An isoleucine on one of the target's helices stands out at this site, with three hydrophobic side chains of the starting binder gathered around it. The target is a PIN domain-containing protein from Candidatus Uhrbacteria, and the binder is a 74-residue minibinder that meets it with two helices. Every structure and binding effect described here is computed, not measured.

Target sequence: MEENGKAFVVDASYVLAFLLPDEEREGAKDVFIRFIDHEIDFYSIPLLPFEVVNGLRMAIIRKRHDEQTTGKFLEDFLRLRIPLQEVSMEEVFAVSRAEGITVYDAAYLALARQRNAPLLSFDTHLRKFAVS

Starting binder: KSPEDMNEEELEEYEADERRKAIVKNFRGQMRAAKKFREAGKLSPRLQGLFASRRDLSKELLPPEDFDEVMSEV

Here is the predicted structure of the unmutated complex.
């Protein structure tokens, strides 16, 4: 209960903003420093690693980074060991319909609501539900 | 010259330079943060590992003169 104010749900866009050294999203680096130093906790959904790895693949396709460099970003992601939590599929479905977002986006928001934790996201469809 | 007026080769060079600038900016910010934690006596082993990893990445991604410039500032 007291940990809810110190815990955040993160989506792939927020994680990628940390992993990609050419990303200029203000604040994400500082928040990750606090997570790494154990001042705050992160949680996410089981979809997260698939979306992160796909984001790294897209960086290769778009010629932002080569395969060797992107492999190092993957290693960094795996070392973060962000805990993955199950979410109620009934709640995901309800959130998706109520907010008009995909079930994939709704899963992050549903977890945030389930945990009473703020959401960290740069995704266009989730930003209005997220904290800065 | 605006990006919309560039041919494919020019656009690739422009985008690569923009990525280099962003990497320099992020690297500089990370090394300044590392300096602050070190001077405050709060540079834990885990934070030291993070900053070292990011420094090593920047060394591989940046021209040596950009890397050396940032390192000379901290």
């Amino acid at each position: 209960m007291e940990e809810n104010g110190k815990a955040f749900v993160v989506d792939a866009s927020y994680v990628l903003a940390f992993l990609l050294p050419d990303e200029e999203r203000e604040g994400a680096k500082d928040v990750f420093i606090r997570f790494i130093d154990h001042e705050i906790d992160f949680y996410s959904i089981p979809l997260l690693p698939f979306e992160v790895v796909n984001g790294l693949r897209m960086a290769i396709i778009r010629k932002r980074h080569d395969e060797q460099t992107t492999g190092k970003f993957l290693e960094d992601f795996l070392r973060l060991r962000i805990p993955l939590q199950e979410v109620s599929m009934e709640e995901v479905f309800a959130v998706s319909r109520a907010e008009g977002i995909t079930v994939y986006d709704a899963a992050y928001l549903a977890l945030a609501r389930q945990r009473n934790a703020p959401l960290l996201s740069f995704d266009t469809h989730l930003r209005k539900f997220a904290v800065s | 010259k605006s990006p919309e007026d560039m041919n494919e080769e020019e656009l690739e060079e422009y985008e690569a330079d923009e990525r280099r600038k962003a990497i320099v900016k992020n690297f500089r910010g990370q090394m300044r943060a590392a300096k602050k934690f070190r001077e405050a006596g709060k540079l834990s082993p885990r934070l030291q590992g993070l900053f070292a990893s990011r420094r090593d990445l920047s060394k591989e991604l940046l021209p040596p003169e950009d890397f050396d410039e940032v390192m000379s500032e901290v």

Each trial mutates the best binder so far, called the baseline, and is compared with it.

In trial 1, predicted binding with Leu47Phe improves. On binder helix 2, leucine lies against target Ile33 and Asp37, whereas phenylalanine meets Ile36. Binder Arg19 also gains a salt bridge to target Asp22, so the benefit may be partly indirect. Phe47 joins the baseline.

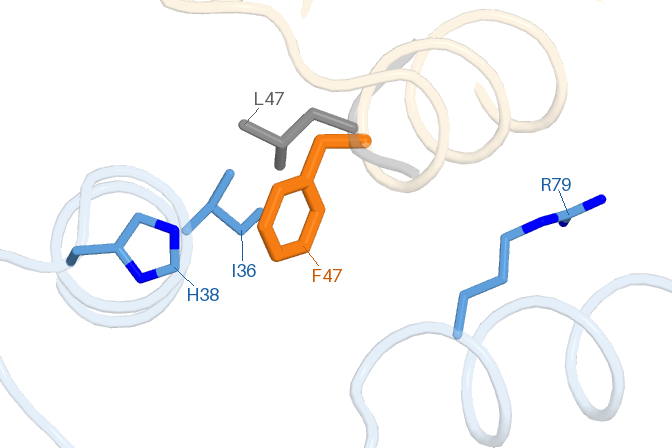
Leu47Phe near target Ile36, His38 and Arg79, with the old side chain gray, the new one orange and target residues blue. Throughout, dashed lines are the polar contacts of just the one model drawn; a bond that most other predictions lack is treated as absent in the text.

Trial 2 evaluates Lys42Phe, and this binder is predicted to bind far more weakly. The loop lysine pairs with target Asp37, which an uncharged ring cannot do. The mutant has no reliable modelled placement, so that explanation is tentative.

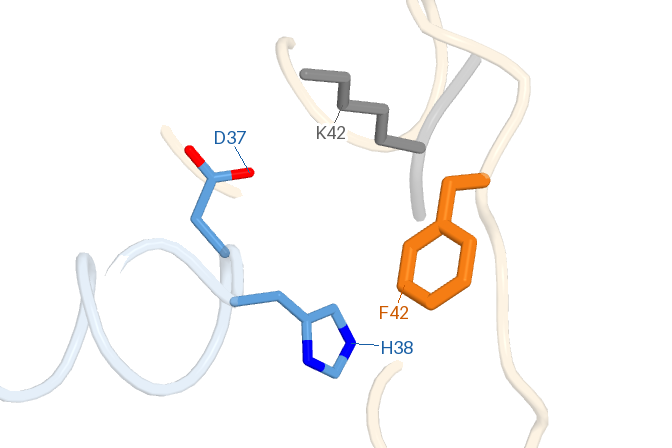
Lys42Phe beside target Asp37 and His38.

The computed verdict on trial 3, Phe37Gly, is steady binding. Removing this helix 1 ring gives up contact with target Ile33, Ile36 and Asp37, so that packing appears dispensable here. The baseline keeps Phe37.

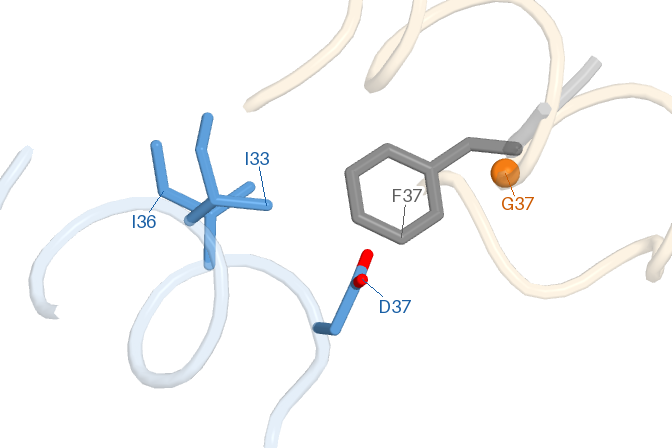
Phe37Gly opposite target Ile33, Ile36 and Asp37.

In trial 4, predicted affinity after Gly49Val is reduced. Both residues only graze target Arg79. Branched valine may sit poorly in helix 2, and binder Arg19 loses its bonds to target Asp22 and Arg64.

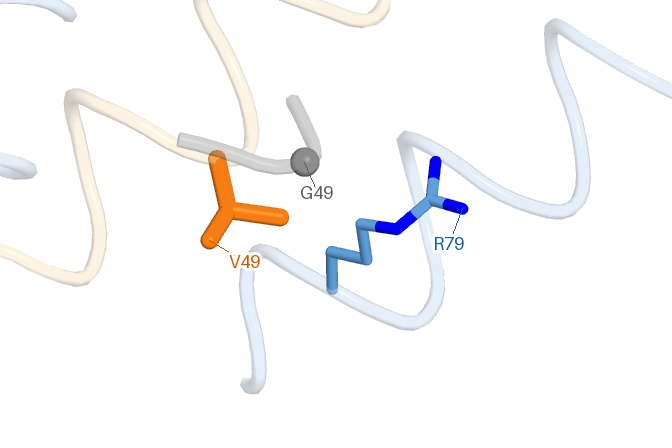
Gly49Val near target Arg79.

For trial 5, modelling suggests that Phe47Ala+Arg54Tyr greatly hinders recognition. In the baseline, Phe47 covers target Ile36, while Arg54, also on helix 2, pairs with target Asp76 and hydrogen-bonds to the backbone of Phe18 and Leu19. No dependable complex emerges, and neither mutation can be blamed alone.

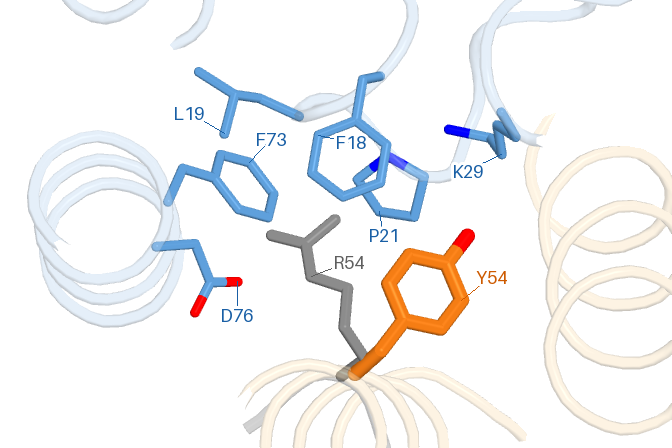
Arg54Tyr among target Phe18, Leu19, Phe73 and Asp76.

Trial 6, Arg19Tyr+Ile23Val, is expected to be highly detrimental to binding. On helix 1, Tyr19 rests against target Asp22 and His65 but lacks arginine's salt bridge and backbone hydrogen bond. Val23 adds contact with target Pro21. The lost polar bonds are a plausible cause, though the mutations are not separated.

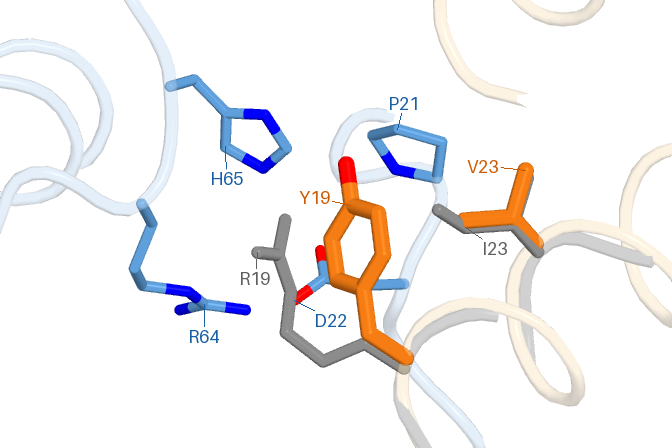
Arg19Tyr+Ile23Val with target Pro21, Asp22, Arg64 and His65.

In trial 7, modelled binding with Phe47Tyr+Glu60Arg worsens. Tyr47 still meets target Ile36. On helix 2, the charge reversal trades a salt bridge with target Lys72 for one with Asp66, plus hydrogen bonds to Gln68 and Thr69. Binder Leu50 loses target Phe18, and the new bonds apparently fail to compensate.

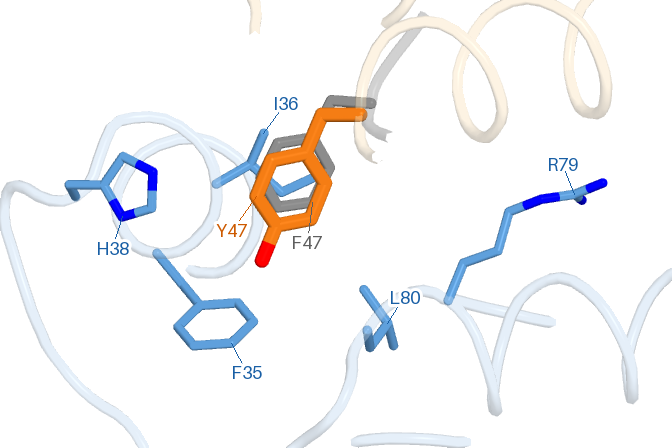
Phe47Tyr near target Ile36, His38 and Arg79.

Trial 8 evaluates Asn26Ser+Arg54Lys, and predicted binding is far weaker. Asn26, on helix 1, hydrogen-bonds to the target backbone at Pro21 and Glu23. Serine is shorter, and lysine lacks arginine's broad, flat set of donors, so either could break backbone bonds. The mutant's placement is too uncertain to tell.

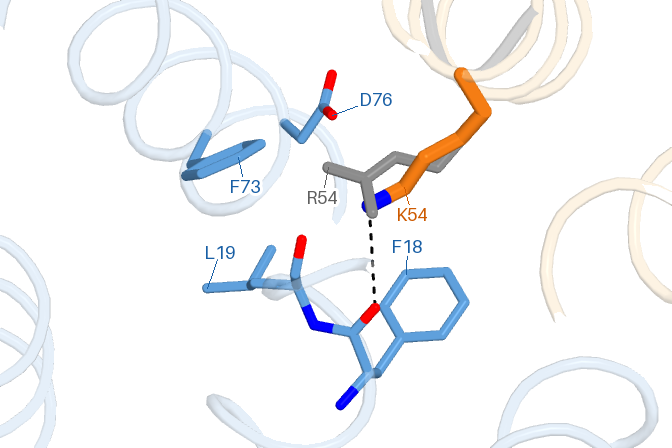
Arg54Lys with target Phe18, Leu19, Phe73 and Asp76.

The computed verdict on trial 9, Gln30Trp+Phe37Trp, is greatly improved binding. Both positions lie on helix 1. Gln30 hardly reaches target Phe18 and Lys29, whereas Trp30 presses against both and against Ile33. Trp37 keeps target Ile33 and exchanges Ile36 and Asp37 for Asp30. The binder shifts, and its Lys36 pairs with target Asp30. The large indole rings plausibly cover underused hydrophobic surface, though neither earns the credit alone. Both enter the baseline.

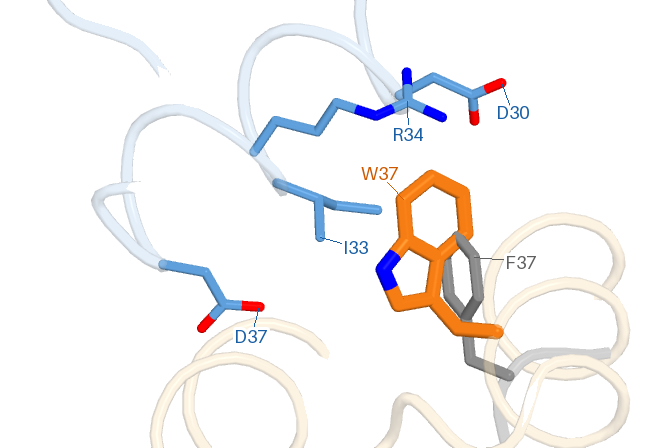
Phe37Trp opposite target Asp30, Ile33, Arg34 and Asp37.

In trial 10, predicted affinity after Arg54His is sharply reduced. Histidine merely brushes target Phe18, losing the backbone hydrogen bonds and the salt bridge to Asp76. It probably lacks both the reach and the charge.

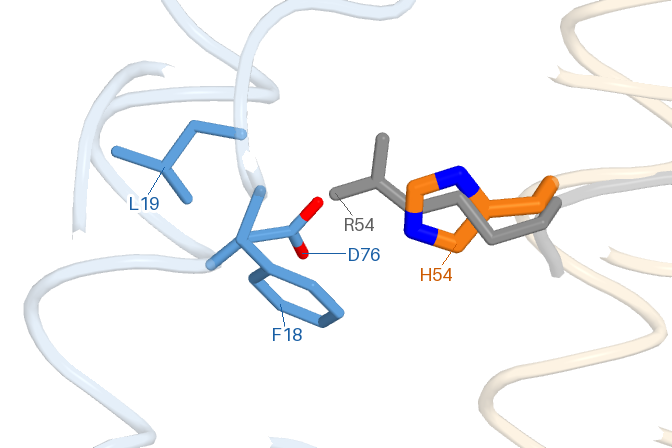
Arg54His near target Phe18, Leu19 and Asp76.

For trial 11, modelling suggests that Arg54Phe severely hinders recognition. The ring finds no lasting contact. Although target Phe18 and Leu19 are hydrophobic, arginine bonds to their backbone, and carbonyl oxygens call for a donor that phenylalanine's side chain lacks.

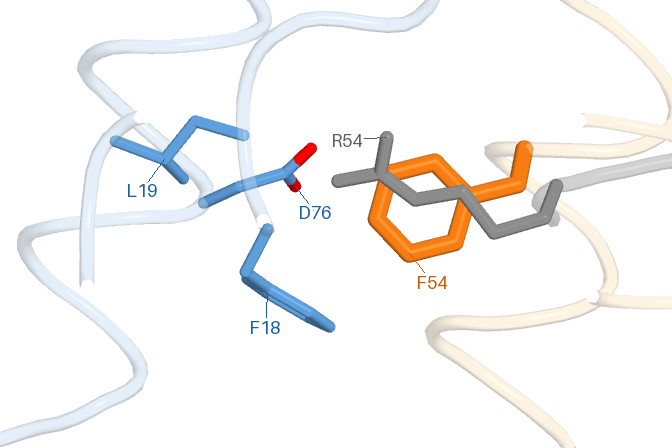
Arg54Phe near target Phe18, Leu19 and Asp76.

Trial 12, Gly29Ala, is expected to harm binding greatly. On helix 1, the added methyl turns a glancing contact with target Lys29 into packing. Meanwhile, binder Trp37 loses target Asp30, and binder Arg54 its bond to target Phe18. These small changes do not readily explain so large a penalty.

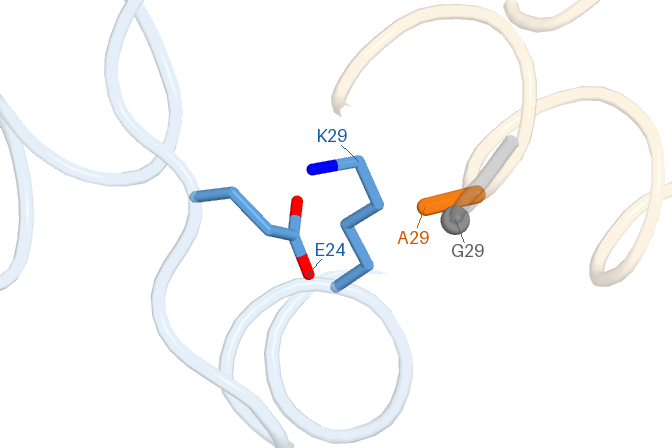
Gly29Ala beside target Glu24 and Lys29.

In trial 13, predicted binding with Arg46Ser worsens greatly. This helix 2 arginine lies across target Ile36, Asp37 and His38, making backbone hydrogen bonds and a salt bridge. Serine scarcely reaches the surface and probably leaves the patch uncovered.

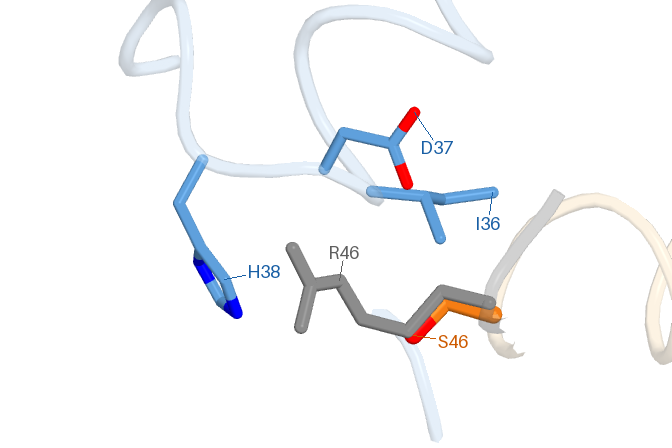
Arg46Ser with target Ile36, Asp37 and His38.

Trial 14 evaluates Asn26His, and this binder is modelled as far weaker. Histidine stays against target Pro21 but hydrogen-bonds to Glu24 instead of the Glu23 backbone. The binder shifts, suggesting that the ring fits this target loop poorly.

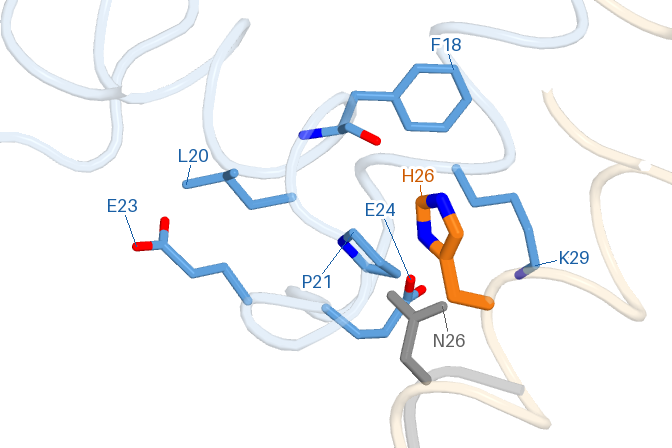
Asn26His among target Pro21, Glu23, Glu24 and Lys29.

The computed verdict on trial 15, Phe47Leu, is improved binding. Phe47 now touches only target Ile33, while leucine reaches Ile33, Ile36 and Asp37. Binder Leu50 and Phe51 also settle onto that Ile33. This reverses trial 1, probably because the tryptophans have changed how the binder sits. Leu47 returns to the baseline.

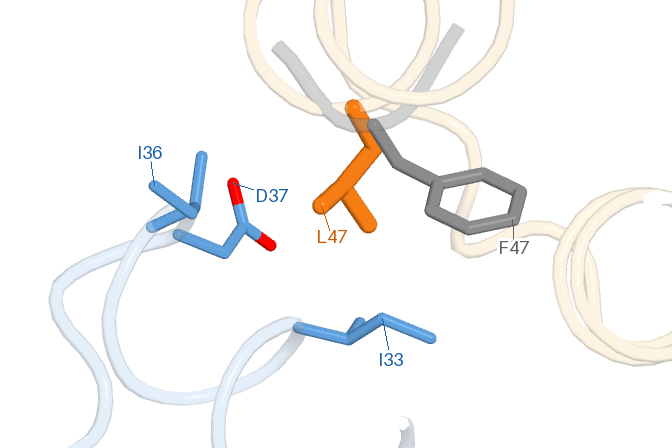
Phe47Leu opposite target Ile33, Ile36 and Asp37.

In trial 16, predicted affinity after Gly29Glu is essentially unchanged. Glutamate forms a salt bridge with target Lys29, which glycine only skims. That pairing may offset the cost seen with alanine, although the baseline also differs between the two trials. Gly29 stays.

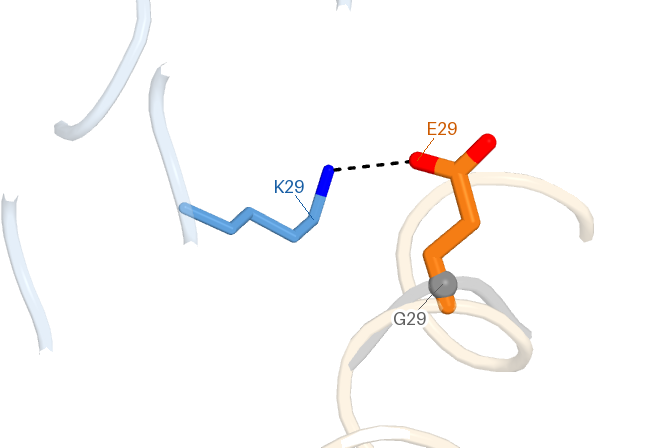
Gly29Glu beside target Lys29.

For trial 17, modelling suggests that Leu50Ala hinders recognition. From helix 2, leucine spans target Phe18, Ile33 and Ile36. Alanine retains only Ile36, and so presumably buries less of this hydrophobic patch.

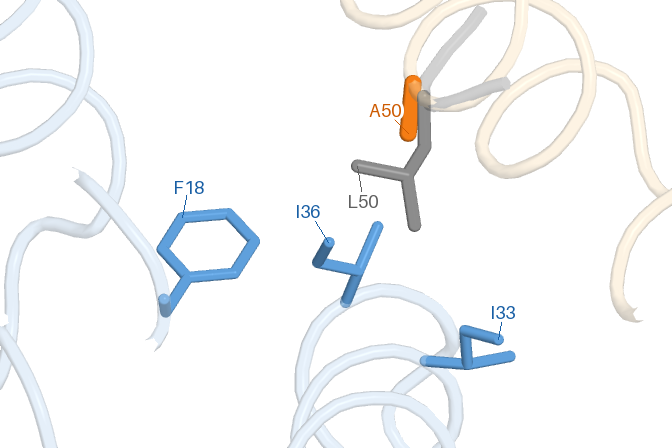
Leu50Ala with target Phe18, Ile33 and Ile36.

Trial 18, Arg46Ile, is expected to be neutral for binding. Isoleucine gives up arginine's polar bonds but rests on target Ile36. Taken with the serine result on an earlier baseline, this suggests that covering the surface matters more here than charge. Arg46 stays.

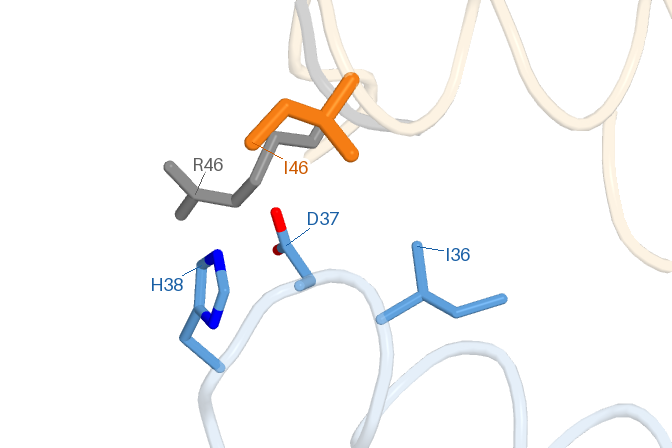
Arg46Ile with target Ile36, Asp37 and His38.

In trial 19, predicted binding with Asn26Glu worsens. Glutamate gains a salt bridge to target Lys29 but loses the hydrogen bonds to Glu24 and the Glu23 backbone. An amide can donate hydrogen bonds and a carboxylate cannot, which probably matters beside this acidic loop.

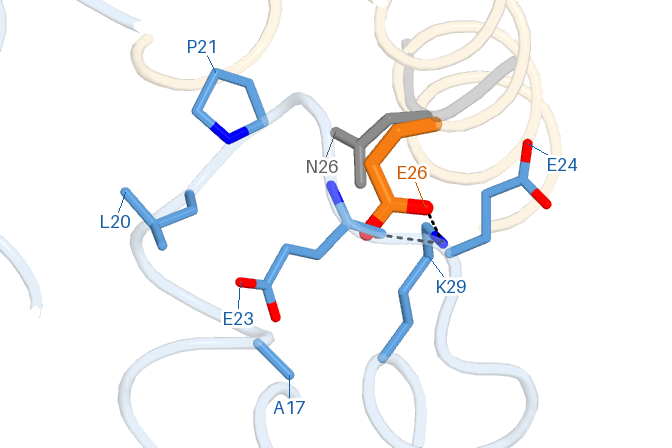
Asn26Glu among target Pro21, Glu23, Glu24 and Lys29.

The best design overall comes from trial 15 and is predicted to bind far better than the start. With position 47 back at leucine, its net change is Gln30Trp+Phe37Trp.

Final binder: KSPEDMNEEELEEYEADERRKAIVKNFRGWMRAAKKWREAGKLSPRLQGLFASRRDLSKELLPPEDFDEVMSEV

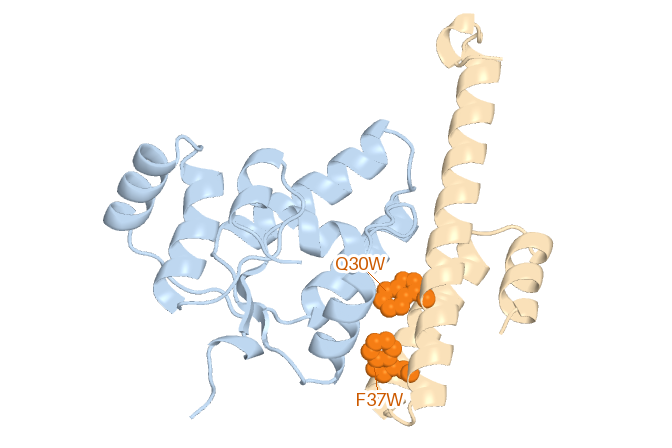
The final complex, with the target pale blue, the binder pale orange and the Gln30Trp+Phe37Trp side chains as orange spheres.

The predictions favor a binder that covers target Phe18, Ile33 and Ile36 with hydrophobic side chains: tryptophans at 30 and 37, tested as a pair, alongside leucines at 47 and 50. The preference at 47 appears to depend on its neighbors. Around that patch, they favor binder Arg54, reaching target Asp76 and the Phe18 backbone, and the compact amide of binder Asn26 against the acidic loop. Binder position 46 accepts arginine or isoleucine, and Lys42 is worth keeping, as are Arg19 and Glu60 on the weaker evidence of paired mutations.

They disfavor rings at binder positions 42 and 54, histidine or glutamate at 26, small side chains at 46 and 50, alanine at 29 and valine at 49.